A methionine at the start of a helix, with several phenylalanines nearby, marks this site on the immunity repressor. The binder is a nanobody. Every structure and binding effect described here is computed, and none has been measured.

Target sequence: MDDYGKRFGDAVAAELRAQRARKRITFDALAAQTGLAKTTVLNYLNGHRDIPMPAFFDLCRALDVSPRAIFLAAQDAIEDQ

Starting nanobody: QVQLVESGGGSVQAGGSLRLSCAASGSTDFLAIMGWFRQAPGKEREGVAALPIFIERAYYADSVKGRFTVSLDNAKNTVYLQMNSLKPEDTALYYCAATNYFSSSQLKTESYQYWGQGTQVTVSA

Structure prediction before any mutation:
Amino acid sequence: MDDYGKRFGDAVAAELRAQRARKRITFDALAAQTGLAKTTVLNYLNGHRDIPMPAFFDLCRALDVSPRAIFLAAQDAIEDQ
Amino acid sequence: QVQLVESGGGSVQAGGSLRLSCAASGSTDFLAIMGWFRQAPGKEREGVAALPIFIERAYYADSVKGRFTVSLDNAKNTVYLQMNSLKPEDTALYYCAATNYFSSSQLKTESYQYWGQGTQVTVSA
Repeated sequence: MDDYGKRFGDAVAAELRAQRARKRITFDALAAQTGLAKTTVLNYLNGHRDIPMPAFFDLCRALDVSPRAIFLAAQDAIEDQ
Repeated sequence: QVQLVESGGGSVQAGGSLRLSCAASGSTDFLAIMGWFRQAPGKEREGVAALPIFIERAYYADSVKGRFTVSLDNAKNTVYLQMNSLKPEDTALYYCAATNYFSSSQLKTESYQYWGQGTQVTVSA
């Protein structure tokens, strides 16, 4: 069973969590800015639900971070293992 | 709303080569992975190759490693499958597939949202 996709998805979620914490954006604010339910945002960022590209772009916009930078950081994190 | 159209199928003798193309149109800005699947008569559809669009890391079934190469032309929203050293066992209907999810299992059919209609590849002994 190839788990690269799950590992990459987990690394992306981890990077989004880190950016949220660094920028001190609450989960309520993130939900409001993306139009997503708070439970959906929590499930995405905690790795409990796969993040589709549209939601990923919306989360990056709300966090004011580059989607490409998040992907590159996630890729680097799992490729150094 | 993504449409996938395969082309390049045909008949070749064992040892030959073919190059399949899959053009994506519609809402392609959200695609995360494109892949190739195949289905031989009487068998289940199986993953052949997959390419995450934003990561340069292709995935291959063991049966095709070293013989098949998947690649992407982003400017044309087109994924290719270069098939070398073809064997009669490679005879199948080949499907292009795509998904909006970047954390999906790359070679599992249930991971893909969009499917082409297929192009036939026939390899004679």

Numbering is sequential along each chain and follows no antibody scheme. Each candidate edits the incumbent, the best nanobody so far.

## Candidate 1

Should phenylalanine 30 to methionine, asparagine 100 to tyrosine and phenylalanine 102 to tyrosine go into affinity maturation?

Prediction: No; they seem to undermine binding severely. In the incumbent, Phe30 rests on target Met53, Pro54 and Phe57, while Asn100 makes a backbone hydrogen bond with that methionine. Binder Phe102, in CDR3, sits among target Phe8, Val12, Ile51, Met53, Phe56 and Phe71, a nonpolar pocket that may suit a hydroxyl poorly. The candidate cannot be placed reliably, so the cause is uncertain.

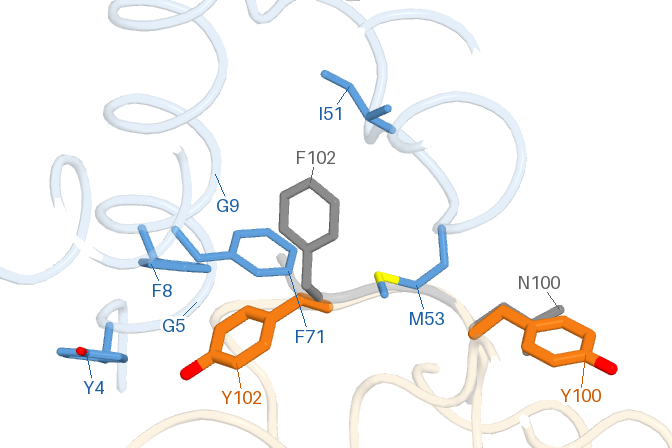
Phenylalanine 102 to tyrosine and asparagine 100 to tyrosine, overlaid on the earlier pose, with old side chains gray, new ones orange and target residues, including Phe8 and Met53, blue. In every panel, a dashed line is a polar contact in that particular model; the text follows the consensus of the predictions, so the two can differ.

## Candidate 2

Is affinity gained or lost with alanine 32 to isoleucine, phenylalanine 54 to serine, phenylalanine 102 to glutamine and serine 104 to threonine?

Prediction: Much of the modelled affinity is lost, and no dependable pose emerges. Both replaced rings lie against target Met53 and Phe71, so polar substitutes plausibly sacrifice hydrophobic packing.

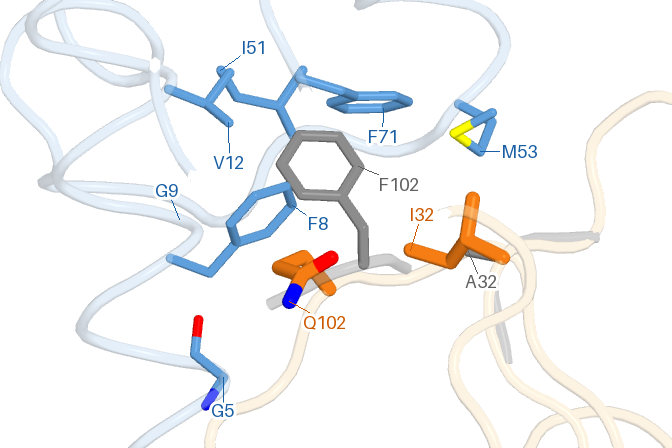
Phenylalanine 102 to glutamine and alanine 32 to isoleucine, overlaid near target Met53 and Phe71.

## Candidate 3

Do aspartate 29 to glycine, leucine 31 to isoleucine and asparagine 100 to leucine weaken or strengthen binding?

Prediction: They strengthen computed binding, and all three carry forward. Binder Leu100 keeps the backbone bond to target Met53, which needs no polar side chain. In CDR1, Gly29 and Ile31 only graze the target, and Phe30 loses its contact with that methionine. These contacts do not explain the gain.

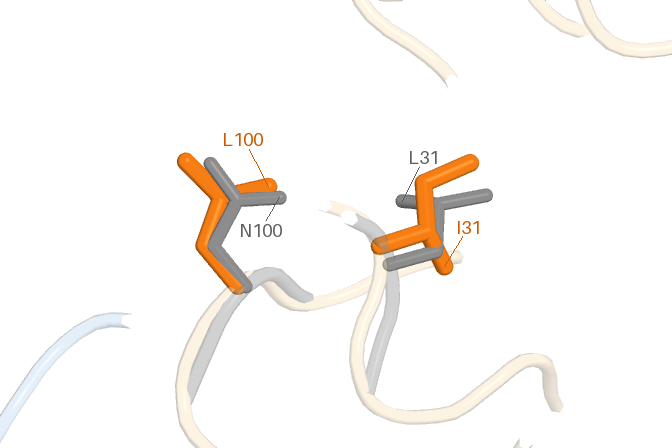
Asparagine 100 to leucine and leucine 31 to isoleucine, with no target residue close enough to draw.

## Candidate 4

Would adopting isoleucine 31 to threonine, tyrosine 59 to valine and phenylalanine 102 to arginine improve our hit?

Prediction: No, a large setback is expected, with no reliable pose. Arginine would bring a charge into the nonpolar pocket, a likely cost. The binder also gives up the Tyr59 ring that meets target Tyr4.

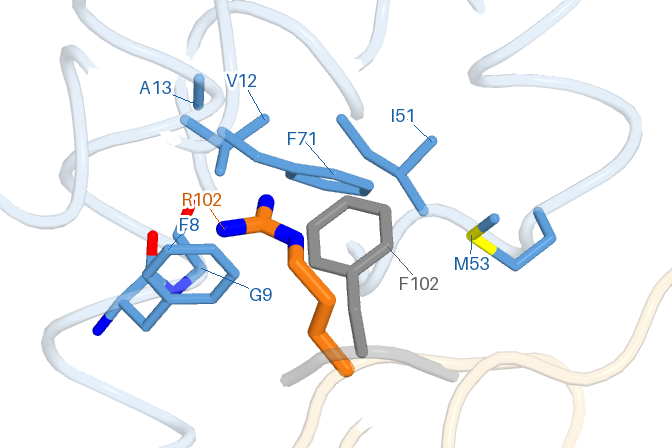
Phenylalanine 102 to arginine, overlaid near target Phe8, Val12 and Ile51.

## Candidate 5

With alanine 32 to proline, phenylalanine 54 to leucine, isoleucine 55 to arginine and tyrosine 101 to phenylalanine, is binding tightened or loosened?

Prediction: Greatly loosened, by the look of the model. The incumbent's Ala32 touches target Met53, and its Ile55 touches target Gln75. Proline might distort CDR1, or arginine might crowd CDR2, but the new contacts are too uncertain to tell.

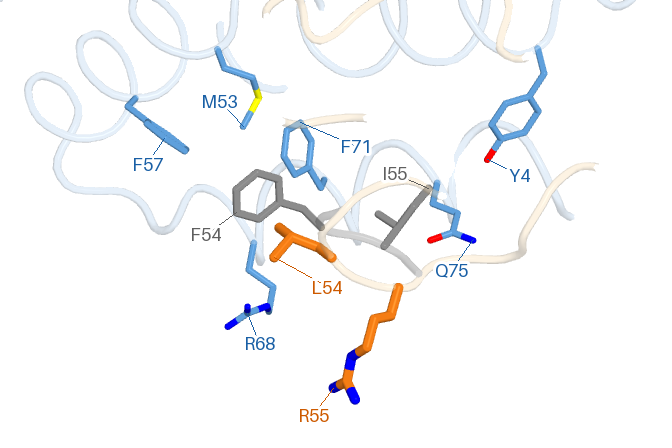
Phenylalanine 54 to leucine and isoleucine 55 to arginine, overlaid near target Phe71 and Gln75.

## Candidate 6

Should glycine 29 to serine, isoleucine 31 to valine and phenylalanine 54 to tryptophan enter affinity maturation?

Prediction: Optional; modelled binding seems unaffected, and the incumbent stays. Binder Trp54 keeps target Met53 and Phe71 and also reaches target Phe57, while the CDR1 edits remain peripheral. The wider aromatic contact brings no net benefit in this combination.

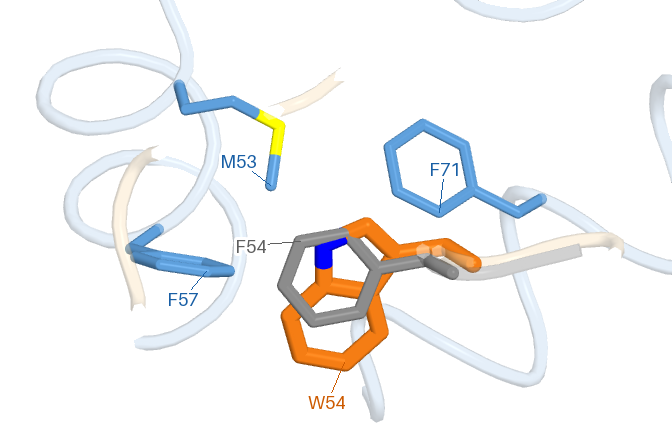
Phenylalanine 54 to tryptophan beside target Met53, Phe57 and Phe71.

## Candidate 7

Is affinity gained or lost with alanine 32 to methionine, arginine 57 to asparagine, phenylalanine 102 to methionine and lysine 108 to tryptophan?

Prediction: Computed affinity falls sharply, and the pose is unresolved. Neutral asparagine cannot reproduce the salt bridge from binder Arg57 to target Glu79, and flexible methionine replaces the rigid ring in the pocket. Either could contribute.

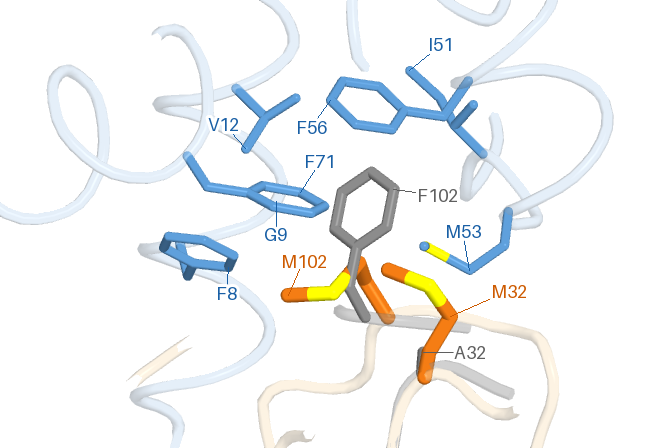
Phenylalanine 102 to methionine and alanine 32 to methionine, overlaid near target Phe8 and Met53.

## Candidate 8

Do alanine 32 to phenylalanine, isoleucine 53 to valine, phenylalanine 54 to leucine and phenylalanine 102 to isoleucine weaken or strengthen binding?

Prediction: They weaken modelled binding. Binder Phe32 adds packing against target Phe8 and Phe71, and binder Leu54 and Ile102 gain backbone hydrogen bonds. However, Ile102 does not reach target Phe8, Gly9 or Phe56, and binder Tyr101 leaves target Ile51. These losses may outweigh the additions.

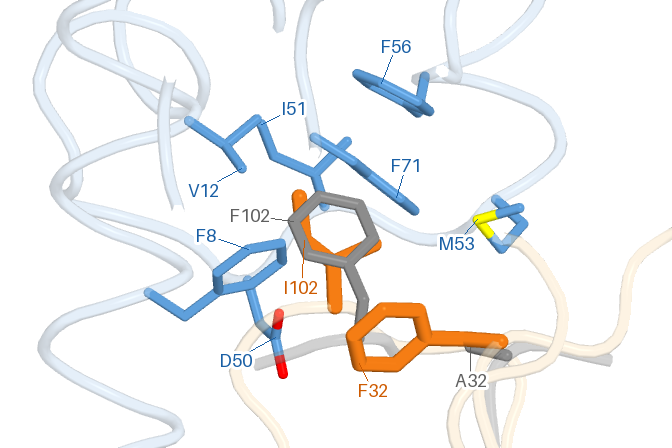
Phenylalanine 102 to isoleucine and alanine 32 to phenylalanine among target Phe8, Ile51 and Phe71.

## Candidate 9

Would adopting arginine 57 to lysine, tyrosine 59 to phenylalanine and tyrosine 101 to lysine improve our hit?

Prediction: No, a major setback is expected. Binder Tyr101 spans the target loop of Asp50, Ile51 and Pro52, whereas lysine meets only the proline. Binder Lys57 lies against target Tyr4, as Phe59 does, and the salt bridge disappears. Keeping the charge does not guarantee keeping the partner.

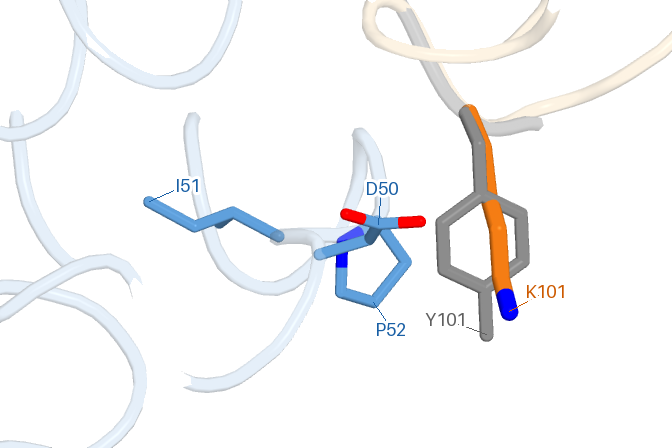
Tyrosine 101 to lysine beside target Asp50, Ile51 and Pro52.

## Candidate 10

With alanine 32 to leucine, leucine 100 to aspartate and serine 103 to arginine, is binding tightened or loosened?

Prediction: Much looser in the model, with no trustworthy placement. Binder Ser103 hydrogen-bonds to target Asp50, and arginine may be too long to substitute despite its complementary charge. Aspartate might also be costly beside nonpolar target Met53.

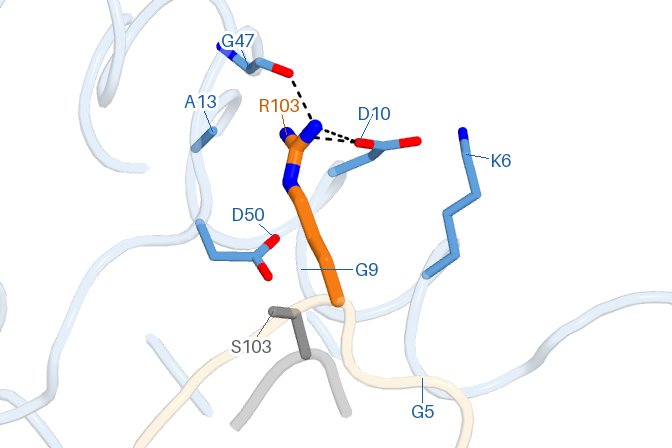
Serine 103 to arginine near target Lys6, Gly9 and Asp50.

## Candidate 11

Should phenylalanine 30 to tryptophan, phenylalanine 54 to isoleucine and tyrosine 101 to leucine go into affinity maturation?

Prediction: No; they seem to damage modelled binding badly. The old rings cover target Pro54 and Phe57, Met53 and Phe71, and the Asp50 loop, respectively. All the replacements are hydrophobic, which suggests that shape matters too, though no credible pose confirms it.

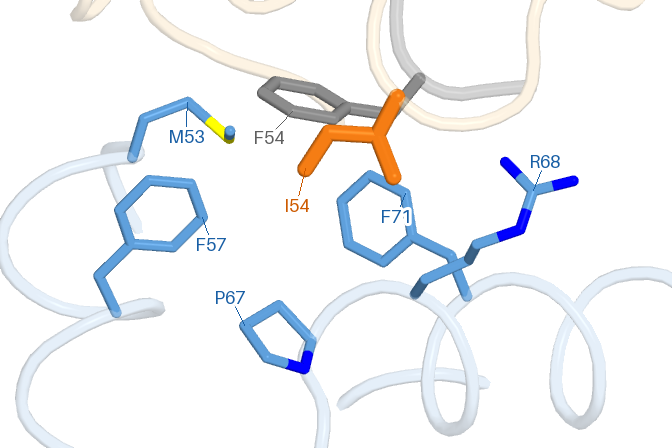
Phenylalanine 54 to isoleucine near target Met53, Pro67 and Phe71.

## Candidate 12

Is affinity gained or lost with glycine 29 to leucine, arginine 57 to phenylalanine and phenylalanine 102 to proline?

Prediction: A large loss is expected. Binder Pro102 retains target Phe8, Met53 and Phe71 but misses the rest of the pocket, and binder Phe57 only brushes target Gln75. An underfilled pocket and a missing salt bridge are both plausible causes.

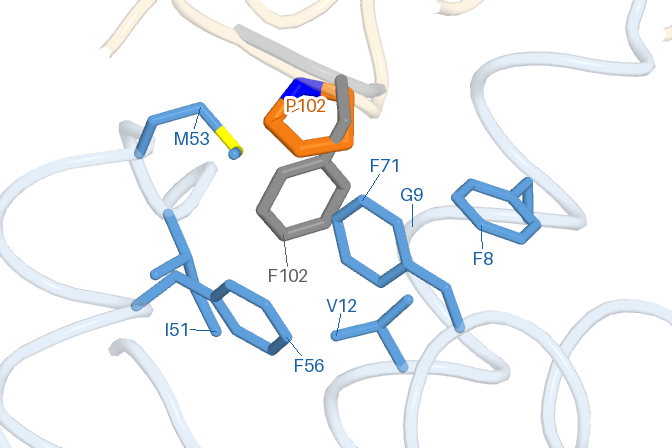
Phenylalanine 102 to proline among target Phe8, Val12 and Phe56.

## Candidate 13

Do glycine 29 to aspartate, alanine 32 to phenylalanine and leucine 100 to asparagine weaken or strengthen binding?

Prediction: They greatly weaken computed binding. Two edits restore starting residues, and the third adds bulk beside target Met53. Without a settled pose, the effects of reversal and added bulk cannot be separated.

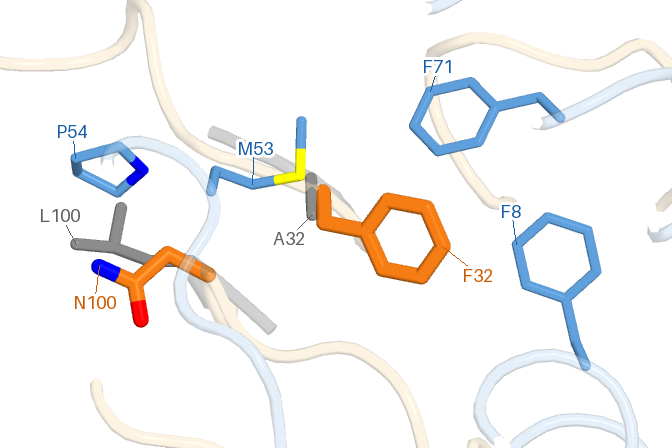
Leucine 100 to asparagine and alanine 32 to phenylalanine near target Met53 and Pro54.

## Candidate 14

Would adopting phenylalanine 30 to tyrosine, phenylalanine 102 to isoleucine and glutamine 106 to phenylalanine improve our hit?

Prediction: Yes, an improvement is expected, and this becomes the incumbent. Where glutamine only skims the target's first helix, Phe106 packs against that helix's Tyr4, Gly5 and Phe8 and makes a backbone hydrogen bond to its Asp2. Binder Ile102 keeps most pocket contacts and bonds backbone to backbone with target Ile51, while binder Tyr30 reaches target Met53. Together these may outweigh losses such as binder Ser103's hydrogen bond.

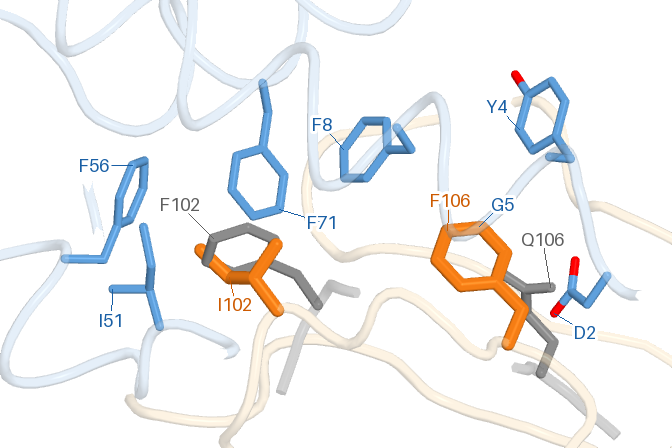
Phenylalanine 102 to isoleucine and glutamine 106 to phenylalanine beside target Tyr4, Phe8 and Ile51.

## Candidate 15

With alanine 32 to phenylalanine, isoleucine 53 to valine, tyrosine 101 to threonine and serine 105 to tyrosine, is binding tightened or loosened?

Prediction: Loosened, going by the model. Binder Phe32 gains target Phe8 and Phe71, but binder Pro52 loses both, and shortening binder Ile53 leaves it without a steady contact. Binder Thr101 keeps tyrosine's partners. The new ring may simply displace CDR2 packing here.

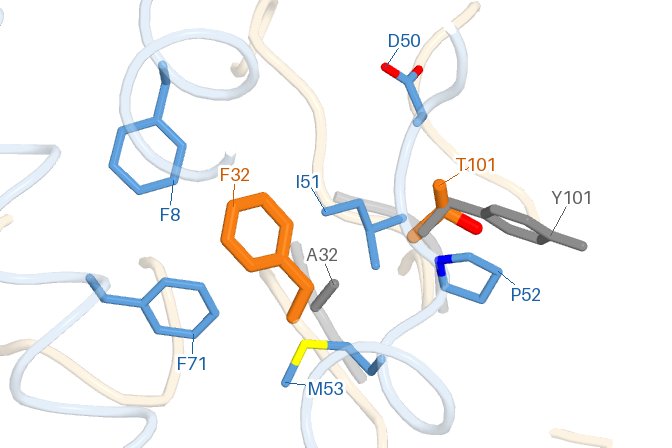
Tyrosine 101 to threonine and alanine 32 to phenylalanine near target Asp50, Pro52 and Phe71.

## Candidate 16

Should arginine 57 to lysine, tyrosine 59 to asparagine, leucine 100 to serine and tyrosine 101 to histidine enter affinity maturation?

Prediction: No; computed binding suffers heavily. Binder Asn59 scarcely reaches the target, whereas tyrosine covers target Asp2 and Tyr4. Yet the salt bridge, backbone bond and loop packing of the other edited positions survive, so contacts explain little of so large a drop.

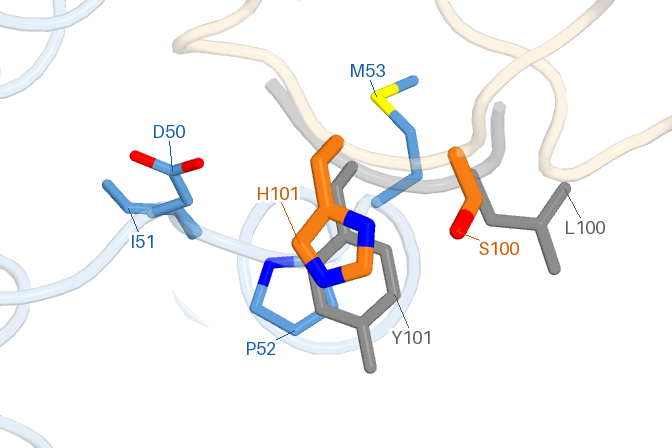
Tyrosine 101 to histidine and leucine 100 to serine beside target Asp50, Pro52 and Met53.

## Candidate 17

Is affinity gained or lost with tyrosine 30 to threonine, isoleucine 55 to valine, arginine 57 to serine and isoleucine 102 to leucine?

Prediction: Modelled affinity drops steeply, leaving no convincing pose. The edits remove a CDR1 ring, trim the side chain facing target Phe71, Leu72 and Gln75, delete the salt bridge's positive charge and reshape the pocket residue. The costs may accumulate.

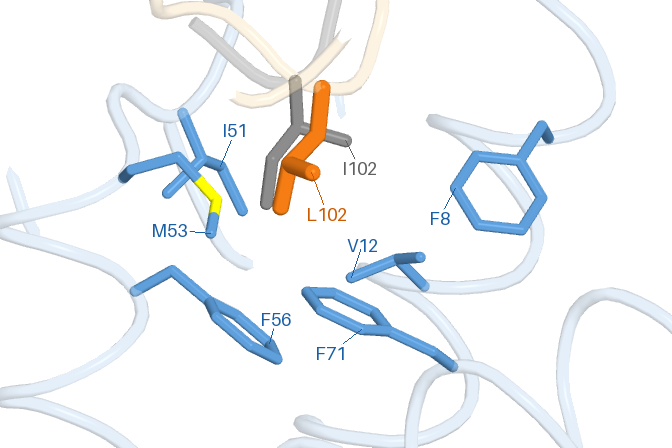
Isoleucine 102 to leucine among target Phe8, Ile51 and Phe56.

## Candidate 18

Do alanine 32 to phenylalanine, proline 52 to isoleucine, phenylalanine 54 to leucine and serine 103 to valine weaken or strengthen binding?

Prediction: They strengthen computed binding, and all four are kept. Binder Phe32 and Ile52 now share target Phe8 and Phe71, while binder Ile102 trades target Phe8 and Val12 for packing against Ile51. Binder Leu54 keeps its contacts and adds a backbone hydrogen bond to target Arg68; binder Val103 remains marginal. Every earlier candidate with Phe32 loses and has proline at binder position 52, so isoleucine may help accommodate the ring, though no candidate isolates this.

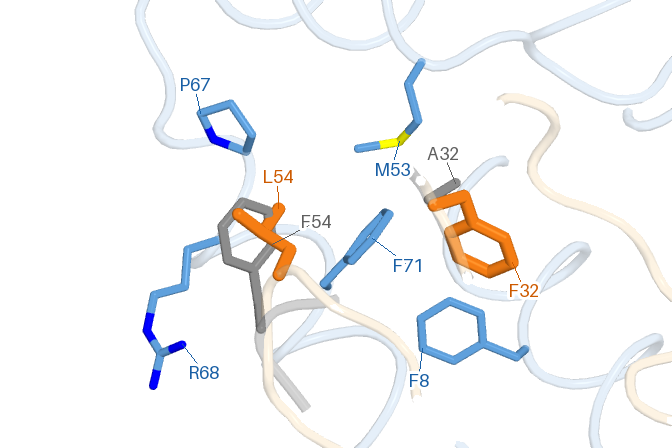
Phenylalanine 54 to leucine and alanine 32 to phenylalanine beside target Phe8, Arg68 and Phe71.

## The resulting nanobody

Candidate 18 is the best overall and is predicted to bind far better than the start. It combines the edits of candidates 3, 14 and 18.

Final sequence: QVQLVESGGGSVQAGGSLRLSCAASGSTGYIFIMGWFRQAPGKEREGVAALIILIERAYYADSVKGRFTVSLDNAKNTVYLQMNSLKPEDTALYYCAATLYIVSSFLKTESYQYWGQGTQVTVSA

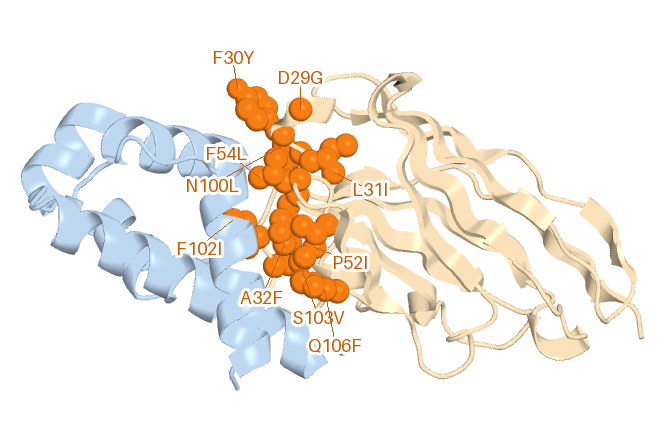
The final complex, with the target pale blue, the binder pale orange and side chains that differ from the start as orange spheres.

## What this target wants

The predictions favor hydrophobic cover over target Phe8, Met53 and Phe71, supplied jointly by binder Phe32, Ile52, Leu54, Ile55 and Ile102. Aromatic binder residues surround this core: Tyr30 on target Pro54 and Phe57, Tyr101 on the Asp50 loop, and Tyr59 and Phe106 on the first helix. The favored polar links include binder Arg57 to target Glu79, and backbone bonds from binder positions 100 and 102 to target Met53 and Ile51.

The predictions disfavor polar or charged residues at binder position 102, where only phenylalanine and isoleucine appear in an incumbent. They also disfavor every candidate that replaces binder Arg57, Tyr59 or Tyr101, or enlarges position 32 while keeping binder Pro52. Because all edits come in groups, these preferences are best applied as combinations.